The target is a sigma 54-interacting transcriptional regulator from Gammaproteobacteria, possibly represented here by a single domain. The site is a largely hydrophobic patch formed by helices and a strand, bordered by charged residues and the N-terminal loop. The binder is a 124-residue nanobody, numbered sequentially rather than by an antibody scheme. All structures and binding effects described here are computed, not measured.

Target sequence: MPAQKVEKRAVVYGDPRTAELFQLATRVARSEATVMVTGPSGTGKEVLARYIHDHSSRAEQAFVAINCAAIPENMLEATLFGYEKGAFTGAVQGCPGKFEQAQGGTLLLDEITEMDLGLQAKLLRVLQEKEVERLGSRKMIPLDVRVIATSNRDLKKAVQDGLF

Starting nanobody: QVQLQESGGGLVQAGDSLRLSCAASGRTDSIIIMGWFRQAPGKEREFVAGINLYFGITHYADFVKGRFTISRDNVKNTVYLQMNSLKPEDTAVYYCAAITYTSPSGRKGEFDYWGQGTQVTVSS

Co-folded model of the target and the binder:
Amino acid sequence: MPAQKVEKRAVVYGDPRTAELFQLATRVARSEATVMVTGPSGTGKEVLARYIHDHSSRAEQAFVAINCAAIPENMLEATLFGYEKGAFTGAVQGCPGKFEQAQGGTLLLDEITEMDLGLQAKLLRVLQEKEVERLGSRKMIPLDVRVIATSNRDLKKAVQDGLF
Amino acid sequence: QVQLQESGGGLVQAGDSLRLSCAASGRTDSIIIMGWFRQAPGKEREFVAGINLYFGITHYADFVKGRFTISRDNVKNTVYLQMNSLKPEDTAVYYCAAITYTSPSGRKGEFDYWGQGTQVTVSS
């Protein structure tokens, strides 16, 4: 099969406390698009992400969050995608990843700029293919998970570079 | 499936600036990350900078130290490497590279496609 088209994404940025931003967030919430929330630290991006979930078709489903900056880089992959017994030294039991925990619901990837490029590539394949493979397993697990990501990226620079 | 073509290399003096371009063609809708590597004579190829085309997130090697900036054109399949304050040790062949959704399963997270390279020479 040829590769699927890249999943559509929506970008939400600005001060999360404004009524205009929440109106935009409400419109975005109705779609199934992956959402990118940007803005300075401490501006309530997680609150906005929760708001988007609460106003989506998945409002009654799981809302699972992971802070990419709070998990050591060498453990982040195993945390996101899960692993089977024996996948690495210390893997004494299998463990489902955050994607599996969020099945049917929403996964918040907080501070995704802390994720290295290789892991970002694996993440995007999961988003495109709608399936995940645990570390140490070749079995693909079908996913139905909406993703919201956050970043502290400079909004002025991003606009000037034509990212949005 | 994907072809990458670098341009913008050349001979410059220490302290000068240079802007490299990498144009992608073919199955460009499959590209998820684009990046720059370099290889000086007798040395191994090393990562310089990369950009996630979906989220717009950039990464830089430590030796860049704020001197280089990777960027992209939203309406074109082109990425740029702006190199400022060039030093003789930046002399190398610079390669554009890409990661696609079609990467072999055994090499997840690895760059699959490479350009032919463009020479950058910085004289003292």

The starting design, the first running best, engages the site through all three CDR loops and a few framework residues.

## Trial 1: position 54

Arginine in place of Tyr54 renders the binder less potent at binding the target, according to the prediction. This CDR2 tyrosine lies against target Val6, Glu7, Arg9, Thr34 and Leu124 and hydrogen-bonds to the N-terminal loop. The variant cannot be placed reliably. Arginine probably fills the space less well than a ring, and it brings positive charge near target Arg9.

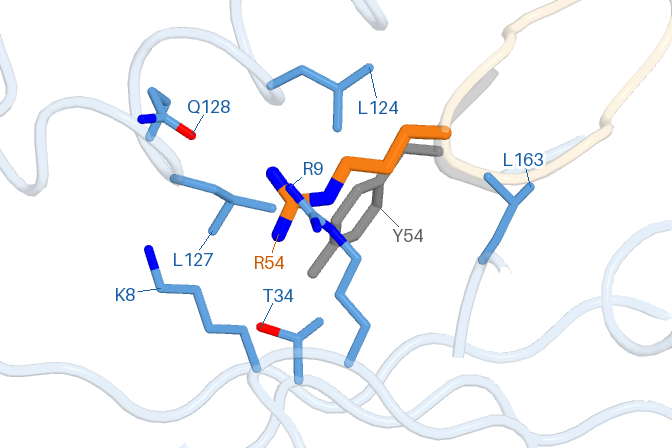
Arginine in place of Tyr54 near target Lys8, Arg9, Thr34 and Leu124, with the old side chain gray, the new one orange and target residues blue. These views use one predicted model apiece and draw its polar contacts as dashes; the discussion ignores those that don't recur across predictions.

## Trial 2: positions 33 and 57

Carrying leucine in place of both Ile33 and Ile57, the nanobody is predicted to be a weaker binder than the running best. Ile33 in CDR1 touches target Leu117 and Ala121, while Ile57 in CDR2 meets target Ile112 and Thr113. No dependable binding geometry emerges. Leucine is similarly hydrophobic but branches differently, so shape may matter at one or both positions.

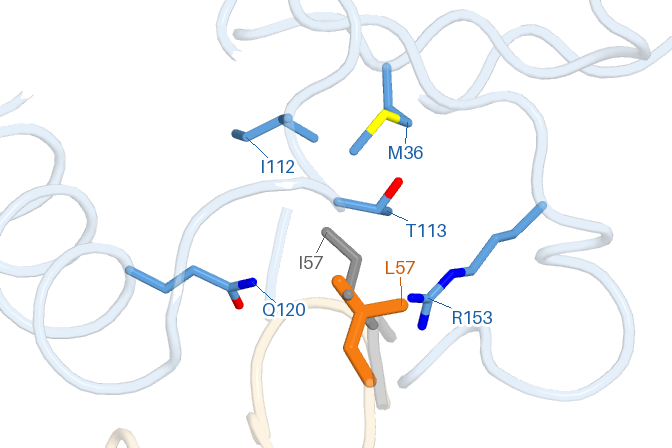
Leucine in place of Ile57, with target Met36, Ile112, Thr113 and Gln120.

## Trial 3: positions 57 and 101

Threonine in place of Ile57 with aspartate in place of Tyr101 gives worse predicted binding. Tyr101, in CDR3, rests on target Arg125 and Gln128. Both mutations shrink a contacting side chain and make it more polar, which may explain why the variant's position is uncertain. Their effects cannot be separated here.

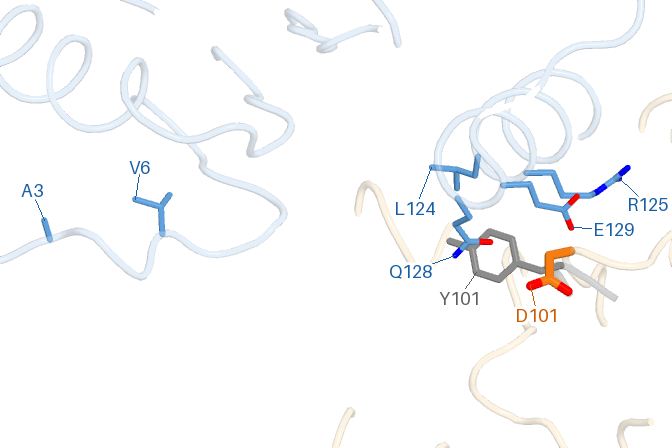
Aspartate in place of Tyr101, with target Val6, Leu124, Arg125 and Gln128.

## Trial 4: positions 54 and 101

Following the introduction of aspartate in place of both Tyr54 and Tyr101, the modelled complex is less stable. The rings that cover target Val6 and Leu124 on one side, and Arg125 and Gln128 on the other, are gone, and no trustworthy arrangement replaces them. Nearby target arginines apparently do not compensate a short acid for the lost surface.

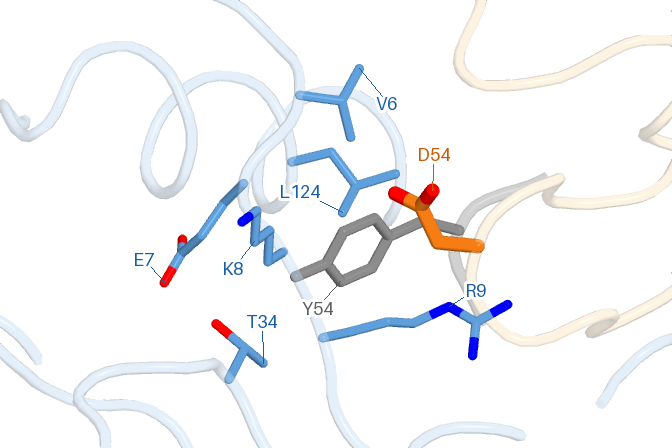
Aspartate in place of Tyr54, laid onto the earlier design's pose, with target Val6, Glu7, Arg9, Thr34 and Leu124.

## Trial 5: positions 57 and 103

With asparagine in place of both Ile57 and Ser103, predicted binding gets worse. The variant has no well-defined placement. Ser103 in CDR3 only grazes target Arg125, so the likelier cause is the loss of Ile57's hydrophobic contact with target Ile112, although the pairing leaves this open.

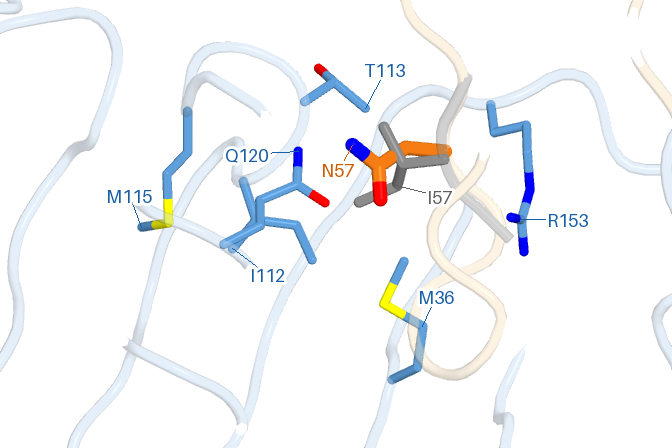
Asparagine in place of Ile57, laid onto the earlier design's pose, with target Ile112, Thr113, Met115 and Gln120.

## Trial 6: position 101

Aspartate in place of Tyr101, on its own, renders the binder less potent in the prediction. Again the complex is poorly defined. A bulky side chain against target Arg125 and Gln128 seems more useful than an opposite charge. Because this mutation is harmful alone, trials 3 and 4 say little about its partners.

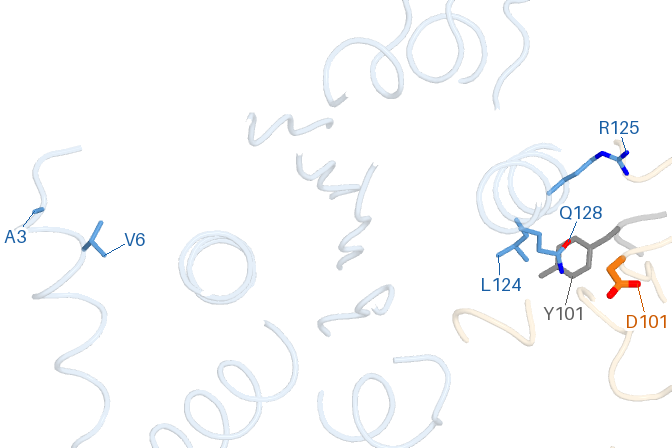
Aspartate in place of Tyr101, with target Ala3, Val6, Leu124, Arg125 and Gln128.

## Trial 7: positions 33 and 99

Carrying alanine in place of Ile33 and methionine in place of Ile99, the nanobody is expected to bind more weakly than the running best. Both isoleucines touch target Ala121, from CDR1 and CDR3 respectively. No reliable binding mode is found, perhaps because one shortened and one lengthened side chain fit the helix poorly.

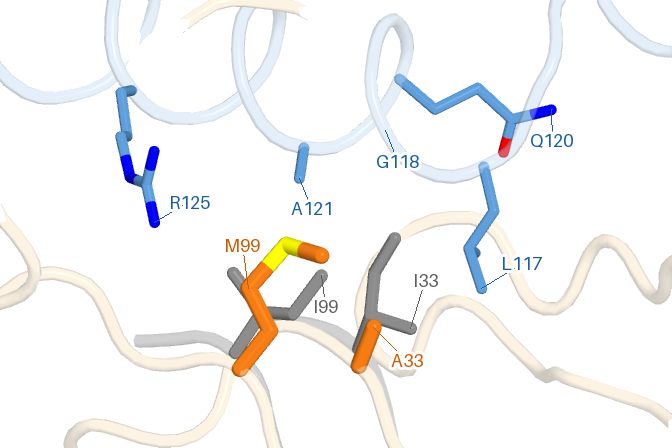
Methionine in place of Ile99 and alanine in place of Ile33, with target Leu117, Gly118, Ala121 and Arg125.

## Trial 8: position 103

For arginine in place of Ser103, the prediction is no real difference. Like the serine, the arginine merely brushes target Arg125. A salt bridge appears between binder Asp112 and that residue, without evident benefit. Position 103 seems peripheral enough to tolerate a like charge.

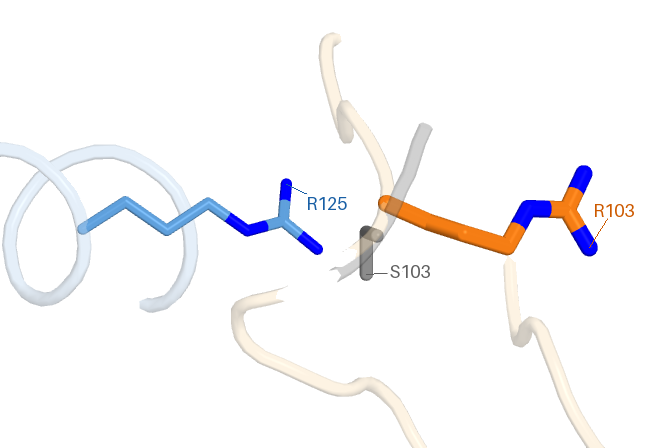
Arginine in place of Ser103, with target Arg125.

## Trial 9: position 103

Following the introduction of glycine in place of Ser103, the modelled complex is about equally stable. The faint contact with target Arg125 disappears, and framework Asn74 no longer leans on target Gly162. With both a long side chain and none tolerated, position 103 appears to contribute little.

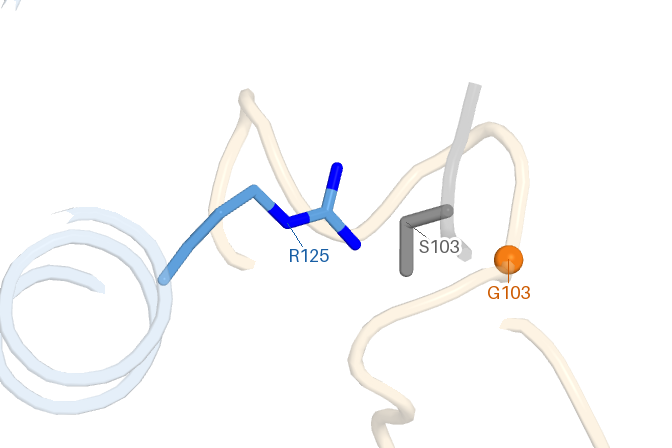
Glycine in place of Ser103, with target Arg125.

## Trial 10: position 99

When it comes to methionine in place of Ile99 alone, predicted binding gets worse. The variant cannot be positioned with any certainty. The compact, branched isoleucine may suit target Ala121 better than a longer, flexible chain. This mutation could account for trial 7, leaving the effect of alanine at position 33 unresolved.

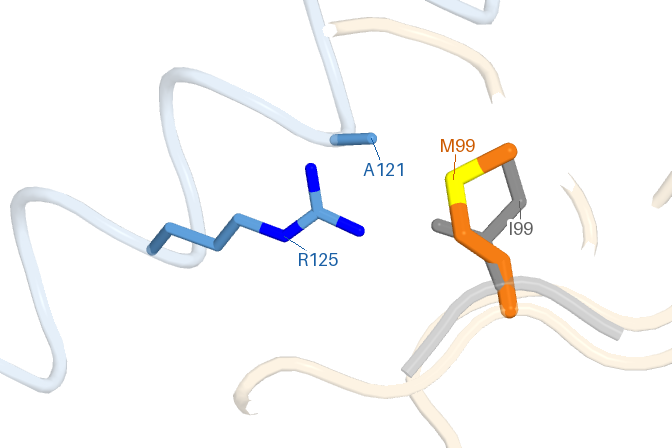
Methionine in place of Ile99, with target Ala121 and Arg125.

## Trial 11: position 56

Aspartate in place of Gly56 renders the binder far more potent in the prediction. The CDR2 glycine scarcely reaches target Leu163, whereas the aspartate forms a salt bridge and a backbone hydrogen bond with target Arg153. These apparently outweigh the loss of Tyr54's hydrogen bond to the target Lys8 backbone and of Asn74's contacts with target Gly162. Unlike the earlier aspartates, this one adds a charge partner without removing a side chain. The variant becomes the running best.

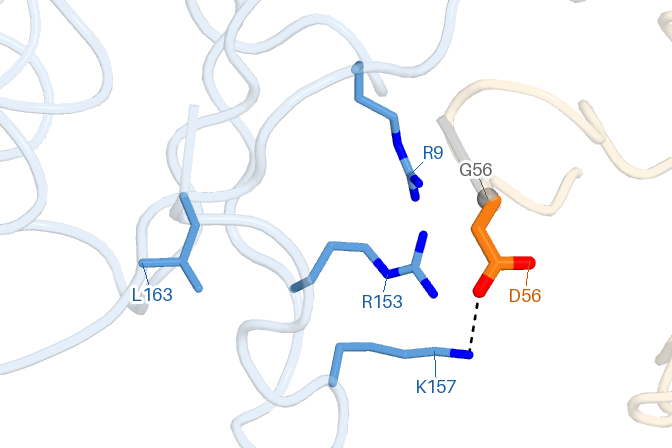
Aspartate in place of Gly56, with target Arg9, Arg153, Lys157 and Leu163.

## Trial 12: positions 54 and 105

Carrying glutamine in place of Tyr54 and glutamate in place of Ser105, the nanobody is predicted to be a far weaker binder than the running best. Its placement becomes unreliable. Ser105 in CDR3 has no lasting target contact, so suspicion falls on the loss of the ring from between target Val6, Arg9, Thr34 and Leu124. A contribution from the glutamate cannot be excluded.

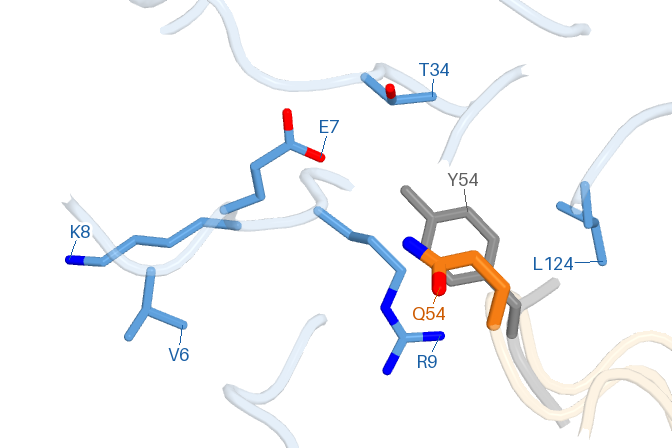
Glutamine in place of Tyr54, with target Val6, Glu7, Arg9, Thr34 and Leu124.

## Trial 13: positions 58 and 101

Tryptophan in place of Thr58 with leucine in place of Tyr101 gives better predicted binding. Thr58 in CDR2 makes no consistent contact, but the tryptophan lies against target Arg153 and hydrogen-bonds to it through the backbone. An indole ring is a favorable partner for an arginine side chain.

In the running best, Tyr101 touches target Gln4, Val6 and Gln128. Leucine gives up Gln4, adds Lys5, Leu124 and Arg125, and keeps the backbone hydrogen bond to Arg125. Set against the aspartate result, this suggests that position 101 needs nonpolar bulk, though not necessarily a ring. Neither mutation is isolated, and both are carried forward.

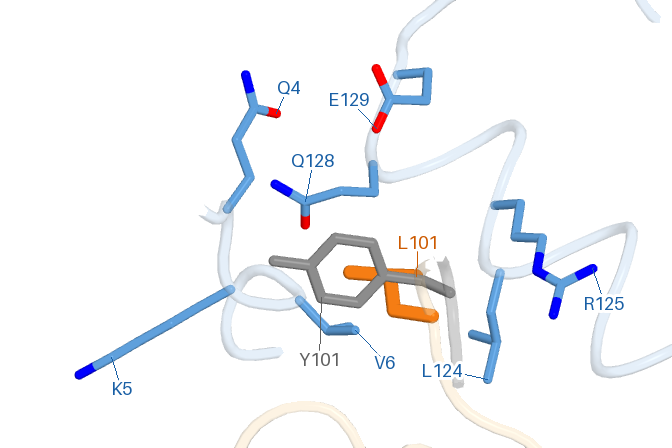
Leucine in place of Tyr101, with target Lys5, Val6, Leu124, Arg125 and Gln128.

## Trial 14: positions 32 and 104

Following the introduction of leucine in place of Ile32 and alanine in place of Pro104, the modelled complex is more stable. Leu32 in CDR1 keeps the contact with target Leu124 but loses Ala121, and position 104 in CDR3 has no persistent contact before or after. These local changes do not explain the gain.

Elsewhere, binder Arg27 reaches target Ala3, while binder Asp29 meets target Lys5 and forms a backbone-to-backbone hydrogen bond with Val6. Binder Tyr54 loses its hydrogen bond to target Glu7, Phe55 its contact with Leu123, and Leu101 its contact with Val6. CDR1 may be settling more favorably along the target's N-terminal loop. The pair joins the running best.

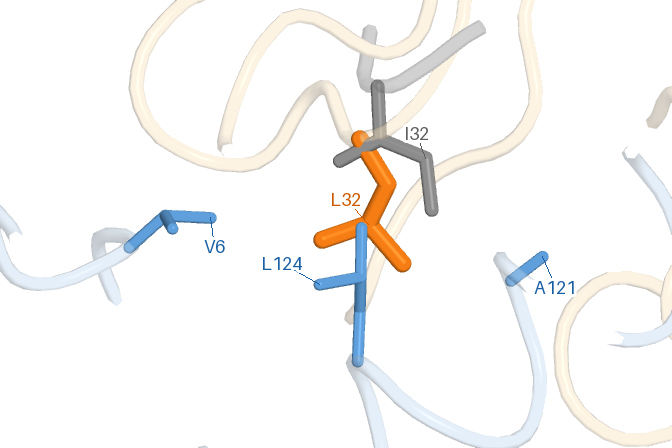
Leucine in place of Ile32, with target Val6, Ala121 and Leu124.

## Trial 15: positions 55 and 109

With tryptophan in place of Phe55 and glutamine in place of Gly109, predicted binding gets worse. Phe55 in CDR2 nestles among target Thr34, Met36, Ile112, Leu124, Leu127 and Ala149. Tryptophan loses Thr34 and Ala149, neighboring Tyr54 also lets go of Thr34, and Ile33 leaves target Ala121.

The setback comes although Gln109 in CDR3 firms up glycine's marginal contacts with target Gly118, Ala121 and Lys122 and hydrogen-bonds to Arg125, and Leu101 regains target Val6. The larger ring may fit the pocket poorly, but either mutation could be responsible.

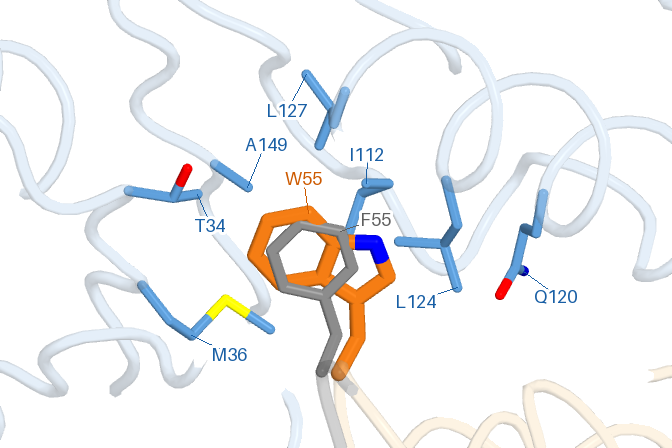
Tryptophan in place of Phe55, with target Thr34, Met36, Ile112, Leu124, Leu127 and Ala149.

## Trial 16: positions 54 and 55

Glutamate in place of Tyr54 with tryptophan in place of Phe55 renders the binder less potent in the prediction. Of the tyrosine's contacts, glutamate retains only target Leu124, and the hydrogen bonds to Arg9 and Thr34 vanish. Tryptophan gains target Leu123 but again misses Thr34 and Ala149.

The nanobody shifts, bringing His59 against target Asp116 and the Lys108 backbone to target Lys122, while Arg27 and Asp29 release the N-terminal loop. Positions 54 and 55 together appear to hold the binder's orientation.

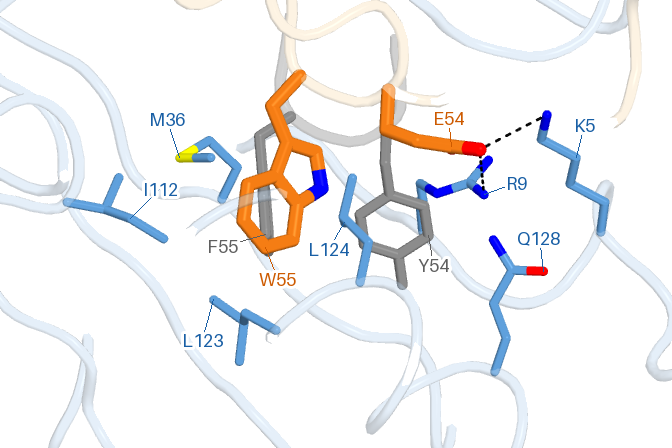
Tryptophan in place of Phe55 and glutamate in place of Tyr54, with target Arg9, Met36, Ile112, Leu123 and Leu124.

## The resulting design

The best design overall is that of trial 14, which carries Leu32, Asp56, Trp58, Leu101 and Ala104. It is predicted to bind far better than the start, with a well-defined interface.

Final nanobody: QVQLQESGGGLVQAGDSLRLSCAASGRTDSILIMGWFRQAPGKEREFVAGINLYFDIWHYADFVKGRFTISRDNVKNTVYLQMNSLKPEDTAVYYCAAITLTSASGRKGEFDYWGQGTQVTVSS

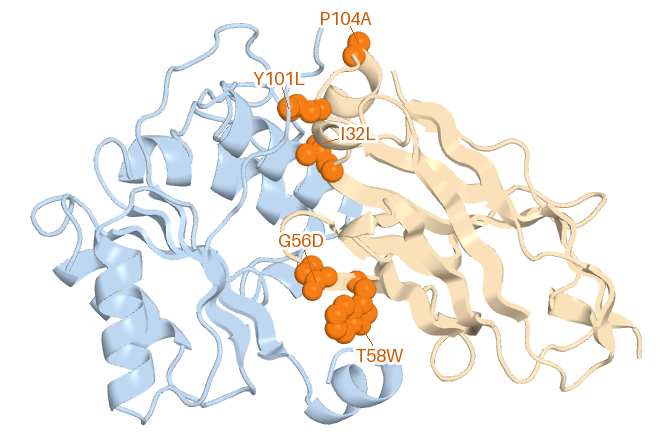
The whole final complex, with the target pale blue, the binder pale orange and side chains that differ from the start as orange spheres.

The predictions favor a CDR2 anchor of tyrosine at 54, against the target's N-terminal loop and Thr34, and phenylalanine at 55, in the pocket lined by target Met36, Ile112 and Leu124. Around it they favor aliphatic side chains: leucine at 32 and isoleucine at 33, 57 and 99, although only position 99 is tested alone. Position 101 suits a bulky, uncharged residue near target Arg125, which also accepts close approach from the CDR3 backbone.

Engaging target Arg153 is favored too. Aspartate at 56 gives the largest predicted gain, although its salt bridge is not evident in the final model, where Trp58 covers target Arg153 and Leu163. Position 103 is tolerant. The predictions argue against charged or polar replacements for Tyr54, aspartate at 101, methionine at 99 and, less certainly, tryptophan at 55.